Student: The target is an ADF-H domain-containing protein from Nocardia: MHLSLDSAHGELDDFLADRVPNRYVRLRLRDEHTISPMDDGVAASFDDLLDDLPEAEACWVLVHFGYADSDGDRIIEPVILSWAPPAMRGSAGAQLVLGARDIALRLTEPVPQILLTRRMSHQDVAQFLRSRH

The starting nanobody, numbered sequentially along its chain, is: EVQLVESGGGLVQPGGSLRLSCTASGMKYEVVLMGWYRQAPGNQRELAATILDSGDTLYADSVKGRFTISRDKNTVYLQMNSLKPEDTAVYYCHLITLGGGLELNEYWGQGTQVTVSS

Co-folded model of the target and the binder:
């Protein structure tokens, strides 16, 4: 199954063009063949963005993640966050992982794909990204 | 270095069967899923079947009921029954690992040709 992003091209292009901290696009499975936007915007904080994760459905969040590196320099880096509520992890697992892949391919640049847990914070993600550098 | 070694392709008549296999080696991190994509001439590469380490499976609608994916450790199998000319494609082994518990990394085999023709 190849998931279609035809309904999301505009939102993805706008996301790549607007590299502002906490600029995001939230995507979901609309049906078994299609990934479509839920919403987009600029969140007040990364933690606010995570507080809005759906409790009853899986989704992907693309976000320009802003943090300070180990030298104190400000970095803004796009990431793909994959979210499944605990009740859905078994049934959504393959589509969640494969959907993140299809989104990353559409972006045409390397973008970290992170499996998000409900308890992760801005600091948790920043520390992970620092360890890669 | 991650390596994927595929086998089992070939020429078969409509209604026949083939079994593909793919063995993965060299992984530094846990394998989250293994599967098969296929690409017919002039088309995009598309998912045929995938299996997670949990045992959960996902099939393309076009192959449901005819193809069965299974996994034994780091080897994935695709049993293809009731083959149709429309199944003719290069079949690619596919692997995703989870590095450090957070990052997904993707790997591909070189492909094996399946031809269904009378």
């Amino acid at each position: 199954m190849h998931l279609s992003l035809d309904s999301a091209h505009g939102e993805l292009d706008d996301f790549l063009a607007d590299r502002v901290p906490n600029r995001y696009v939230r995507l979901r499975l609309r049906d078994e063949h299609t990934i479509s936007p839920m919403d987009d915007g600029v969140a007040a904080s990364f933690d606010d963005l995570l507080d809005d994760l759906p409790e009853a459905e899986a989704c992907w969040v693309l976000v320009h993640f802003g943090y300070a590196d180990s030298d104190g320099d400000r970095i803004i880096e796009p990431v793909i966050l994959s979210w499944a509520p605990p009740a859905m992890r078994g049934s959504a697992g393959a589509q969640l992982v494969l959907g993140a892949r299809d989104i990353a391919l559409r972006l045409t640049e390397p973008v970290p794909q992170i499996l998000l847990t409900r308890r992760m914070s801005h600091q948790d993600v920043a520390q992970f990204l620092r360890s890669r550098h | 270095e991650v390596q994927l070694v595929e086998s089992g392709g070939g020429l078969v008549q409509p209604g026949g069967s083939l079994r593909l296999s793919c063995t993965a080696s060299g992984m530094k991190y846990e394998v989250v899923l293994m599967g098969w994509y296929r690409q017919a001439p002039g088309n995009q590469r598309e998912l045929a079947a995938t299996i997670l380490d949990s045992g959960d499976t996902l099939y393309a609608d076009s192959v449901k009921g005819r193809f069965t994916i299974s996994r034994d450790k780091n080897t994935v199998y695709l049993q293809m029954n009731s083959l149709k000319p429309e199944d003719t494609a290069v079949y690619y082994c596919h692997l995703i690992t989870l590095g450090g518990g957070l990052e997904l990394n993707e790997y591909w085999g070189q492909g094996t040709q399946v031809t269904v023709s009378s």

Tutor: All the structures and binding effects we discuss are computed, not measured.

Student: The first step pairs Asp53Ser in the nanobody's CDR2 with Gly99Tyr in CDR3. Neither original residue keeps steady contact with the target. What happens?

Tutor: The pair is predicted to boost binding greatly and becomes the running best. Tyr99 rests against the target's Phe128, while Ser53 makes no lasting contact. Binder Val32 also reaches target Val97, though binder Tyr37 loses its hydrogen bond to target Arg101. The aromatic contact plausibly helps, but neither change is tested alone.

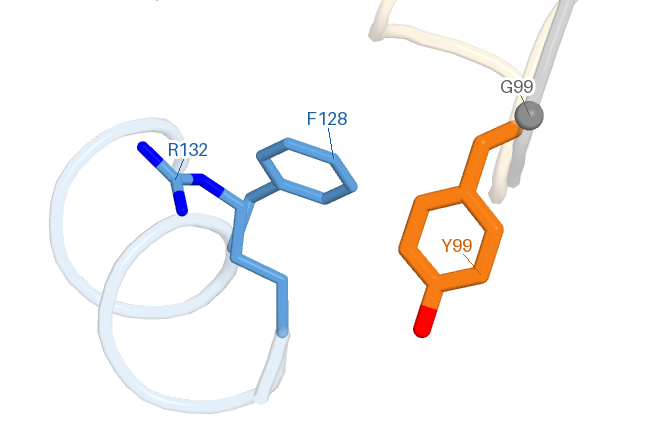
Gly99Tyr near Phe128 and Arg132, with the old side chain gray, the new one orange and target residues blue. Throughout, dashed lines are the polar contacts of just the one model drawn; the description keeps to bonds found in a majority of the models.

Student: What about Thr97Leu, at a CDR3 position with no steady target contact?

Tutor: It is predicted to boost binding and joins the running best. Leu97 also stays off the target, so contacts do not explain the gain.

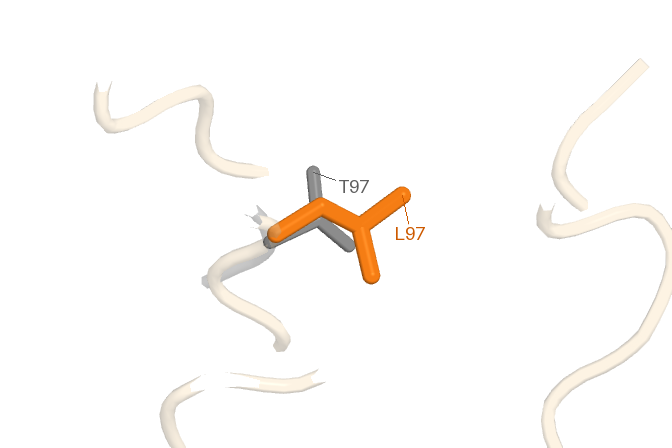
Thr97Leu, with no target residue near enough to draw.

Student: Asp56 in CDR2 grazes the target's Gly90. How does Asp56Asn fare?

Tutor: Predicted binding diminishes, so Asp56 stays. Asparagine grazes Gly90 just as lightly. The lost negative charge may matter, but no contact shows why.

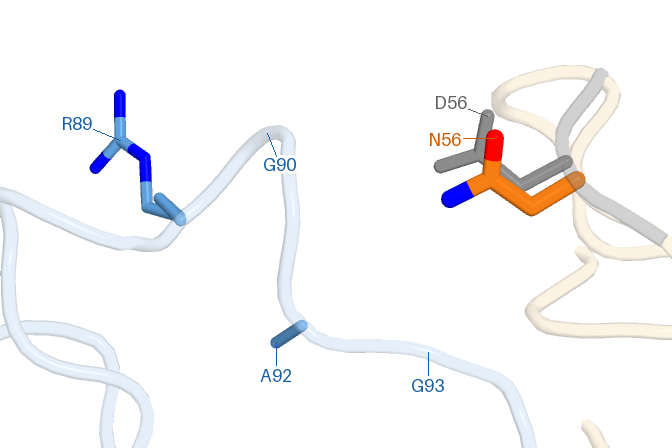
Asp56Asn near target Arg89, Gly90, Ala92 and Gly93.

Student: Ile96 in CDR3 leans on the target's Val97. And Ile96Val?

Tutor: Binding is predicted to stay about level, and the running best keeps isoleucine. Valine still reaches Val97, so the extra methyl group seems dispensable.

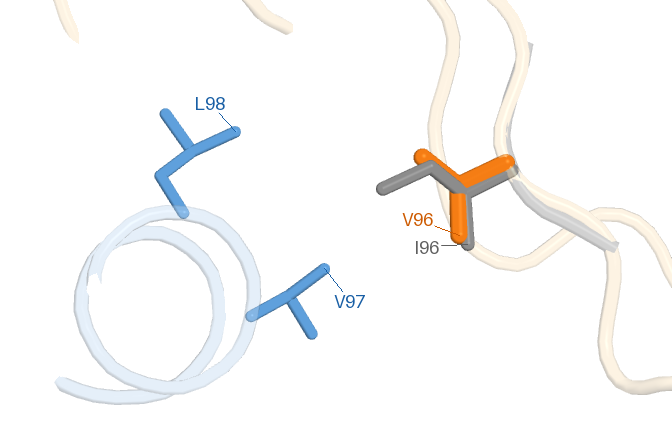
Ile96Val beside target Val97 and Leu98.

Student: Gly100 in CDR3 brushes the target's Phe128. What does Gly100His do?

Tutor: It is predicted to diminish binding and is set aside. His100 settles against Phe128, but the binder's Tyr99 loses that contact, apparently a poor exchange.

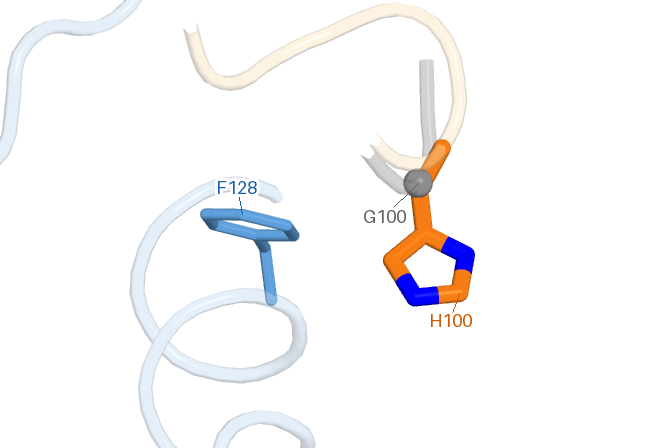
Gly100His beside target Phe128.

Student: Glu103 in CDR3 lies against the target's Ile114, Phe128 and Arg132, forming a salt bridge with the arginine. What about Glu103Ala?

Tutor: This change is predicted to diminish binding sharply, so Glu103 remains. Alanine retains only Phe128, and binder Asp61 loses a hydrogen bond to target His33. Glutamate probably supplies both a complementary charge and the length to cover this patch.

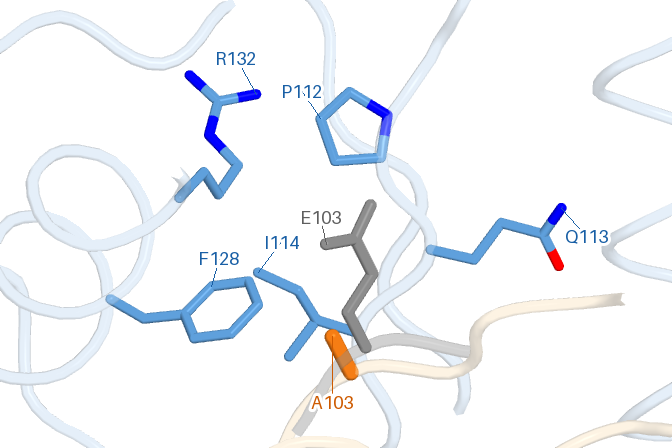
Glu103Ala near target Ile114, Phe128 and Arg132.

Student: Val32 in CDR1 touches the target's Val97. What comes of Val32Tyr?

Tutor: The step is predicted to diminish binding greatly and is dropped. Tyr32 reaches target Val97 and Leu115, but binder Leu33, Leu52 and Leu58 lose their respective contacts with Val97, Gly93 and Ala94. The bulky ring probably shifts the nanobody against that target helix.

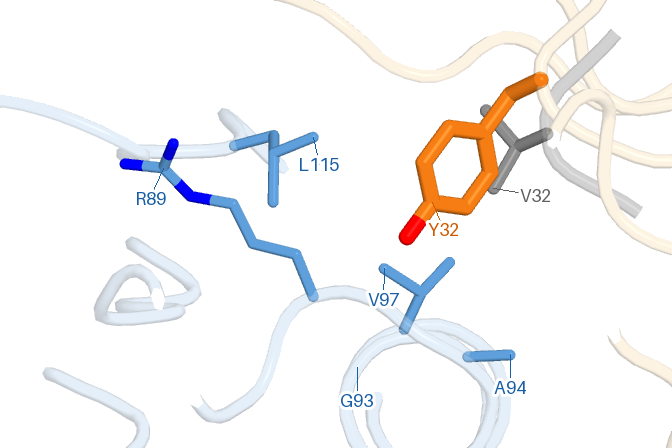
Val32Tyr near target Gly93, Ala94, Val97 and Leu115.

Student: Leu102 in CDR3 nestles among the target's Ile114, Met120 and Phe128, with a backbone hydrogen bond to Leu115. What about Leu102Asp?

Tutor: Predicted binding diminishes severely, and leucine stays. The variant cannot be placed reliably on the target, so its contacts are unknown. Burying a charge among those hydrophobic side chains is likely costly.

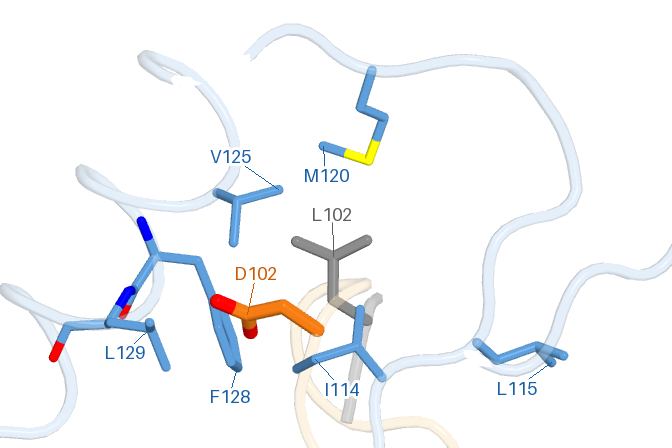
Leu102Asp laid onto the earlier design's pose, near target Ile114, Leu115, Met120 and Phe128.

Student: Leu104, also in CDR3, contacts the target's Val97, Gln113 and Leu115, and hydrogen-bonds backbone to backbone with Gln113. How does Leu104Ala do?

Tutor: It is predicted to diminish binding substantially and is not kept. Alanine preserves the backbone bond and still touches Gln113 and Leu115, but falls short of Val97. Leucine's bulk seems needed to bridge the target's strand and helix.

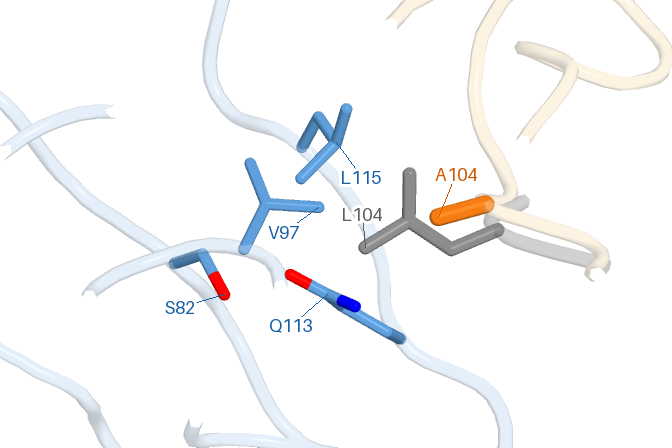
Leu104Ala near target Val97, Gln113 and Leu115.

Student: What if Gly100, with its light touch on target Phe128, undergoes Gly100Asn?

Tutor: That is predicted to diminish binding, so glycine stays. Asn100 makes no steady contact, and binder Tyr99 again leaves Phe128. Glycine may permit a loop shape that positions the tyrosine.

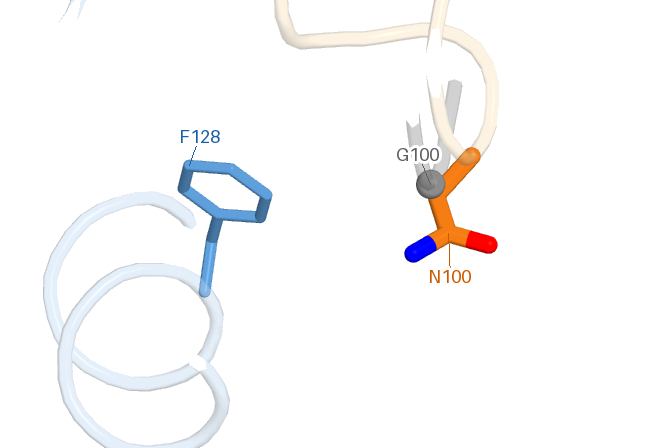
Gly100Asn near target Phe128.

Student: Next come Leu58Ala and Ile96Arg together. Leu58 in CDR2 touches the target's Met1, Ala94 and Gln95, and Ile96 touches its Val97.

Tutor: Together they are predicted to diminish binding greatly, and both are discarded. No dependable binding arrangement emerges. Lost hydrophobic contact and a charge beside Val97 could each contribute, but this step cannot separate them.

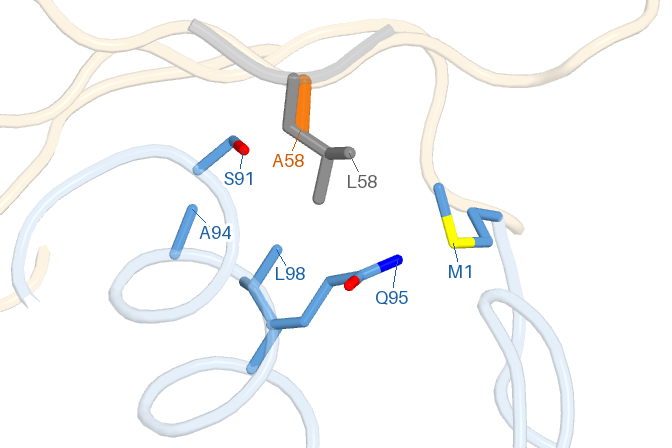
Leu58Ala near target Met1, Ala94, Gln95 and Leu98.

Student: The binder's Leu98, in CDR3, rests on the target's Leu115. What about Leu98Tyr?

Tutor: Expect it to diminish binding considerably, so the running best stands. Tyrosine still meets Leu115, but binder Val32 and Leu33 leave target Val97, and binder Leu47 leaves the target's own Leu98. The ring may be too large for the neighbors to stay seated.

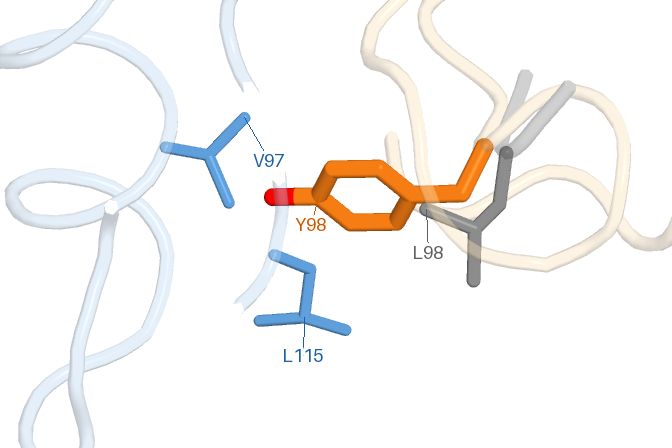
Leu98Tyr beside target Val97 and Leu115.

Student: Leu52 in CDR2 covers the target's Gly93 and Ala94. What does Leu52Met bring?

Tutor: It is predicted to boost binding and enters the running best. Methionine covers the same residues, while binder Asp61 comes near the like-charged target Glu32. These contacts do not explain the gain, though a flexible, unbranched side chain may fit this flat stretch of helix better.

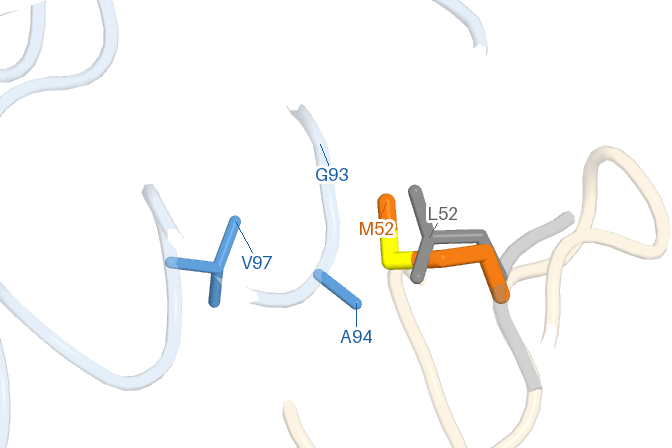
Leu52Met beside target Gly93, Ala94 and Val97.

Student: Leu58 now sits against the target's Ala94 and Gln95. What about Leu58Ala alone?

Tutor: Predicted binding diminishes, and Leu58 is retained. Alanine only skims Ala94, and binder Leu47 loses target Leu98, suggesting that leucine's size supports this patch. The earlier pair's larger drop hints that Arg96 also hurt, although that design lacked Met52.

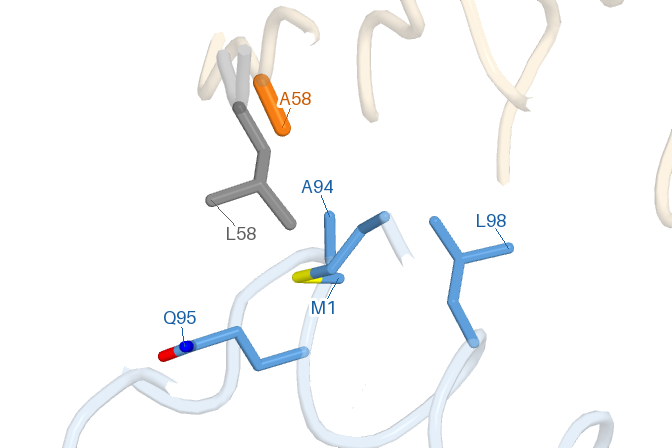
Leu58Ala near target Ala94, Gln95 and Leu98.

Student: And Leu58Asn, replacing that same leucine against target Ala94 and Gln95?

Tutor: It is predicted to diminish binding markedly, leaving the running best as it is. Asn58 touches target Met1 instead. Binder Leu33 loses target Val97, while binder Leu47 and Thr50 lose target Leu98. A polar amide seems to suit this hydrophobic patch even less than a small methyl group.

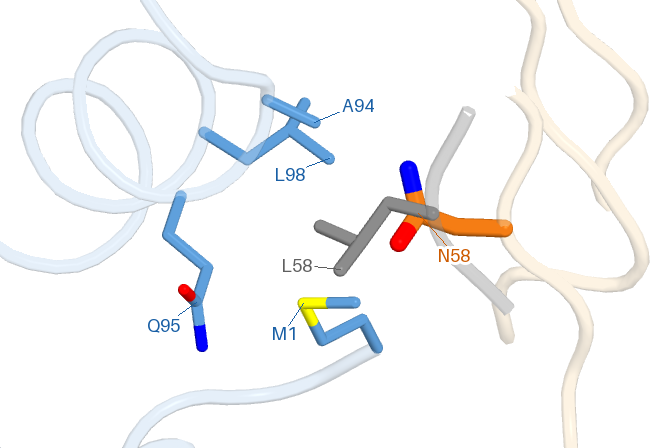
Leu58Asn near target Met1, Ala94, Gln95 and Leu98.

Student: What about Gly100Asp with Leu102Ala? Gly100 brushes target Phe128, while Leu102 contacts Ile114, Met120 and Phe128 and bonds to Leu115's backbone.

Tutor: The combination is predicted to diminish binding and is not adopted. Ala102 keeps all but the Ile114 contact. Asp100 meets Phe128, and binder Tyr99 again loses it. Either change could be responsible, though alanine at 102 appears better tolerated than aspartate.

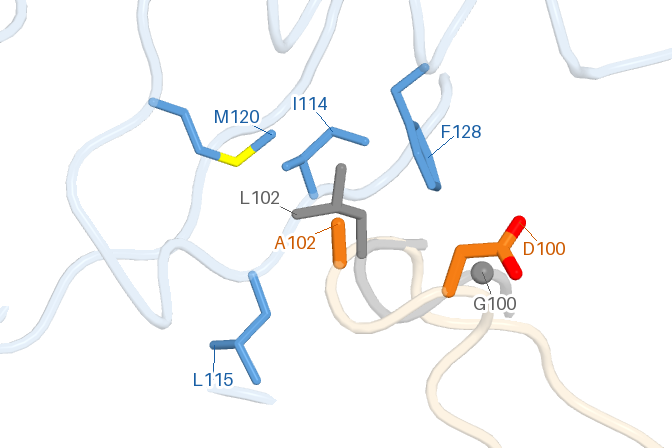
Gly100Asp and Leu102Ala near target Ile114, Leu115, Met120 and Phe128.

Student: Which design is best overall?

Tutor: The one carrying Leu52Met, Asp53Ser, Thr97Leu and Gly99Tyr, which together are predicted to boost binding greatly over the start: EVQLVESGGGLVQPGGSLRLSCTASGMKYEVVLMGWYRQAPGNQRELAATIMSSGDTLYADSVKGRFTISRDKNTVYLQMNSLKPEDTAVYYCHLILLYGGLELNEYWGQGTQVTVSS

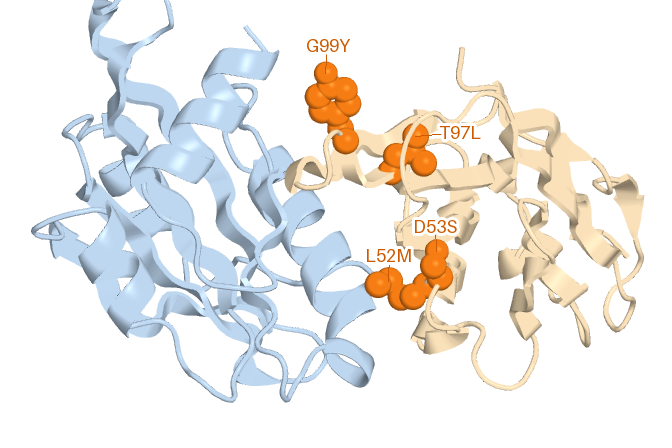
The final complex, with the target pale blue, the binder pale orange and side chains that differ from the start as orange spheres.

Student: So what does this target want from a binder?

Tutor: The predictions favor a CDR3 that pairs its backbone with the target's Gln113–Leu115 strand, with leucines at binder positions 102 and 104 covering the hydrophobic surfaces alongside. They favor Glu103 opposite target Arg132, and Gly100, which seems to keep Tyr99 against target Phe128. Binder Glu106 also forms a salt bridge with target Arg101, though its contribution is untested.

Along the target's helix from Gly93 to Leu98, they favor fitted nonpolar side chains: the binder's Val32, Met52, Leu58 and isoleucine or valine at 96, with its Leu98 against target Leu115 nearby. They also prefer Asp56 and Leu97 in the binder, for unclear reasons.

They disfavor tyrosine at binder positions 32 and 98, aspartate at 102, asparagine at 58, replacing Gly100, and trimming 58, 103 or 104 to alanine.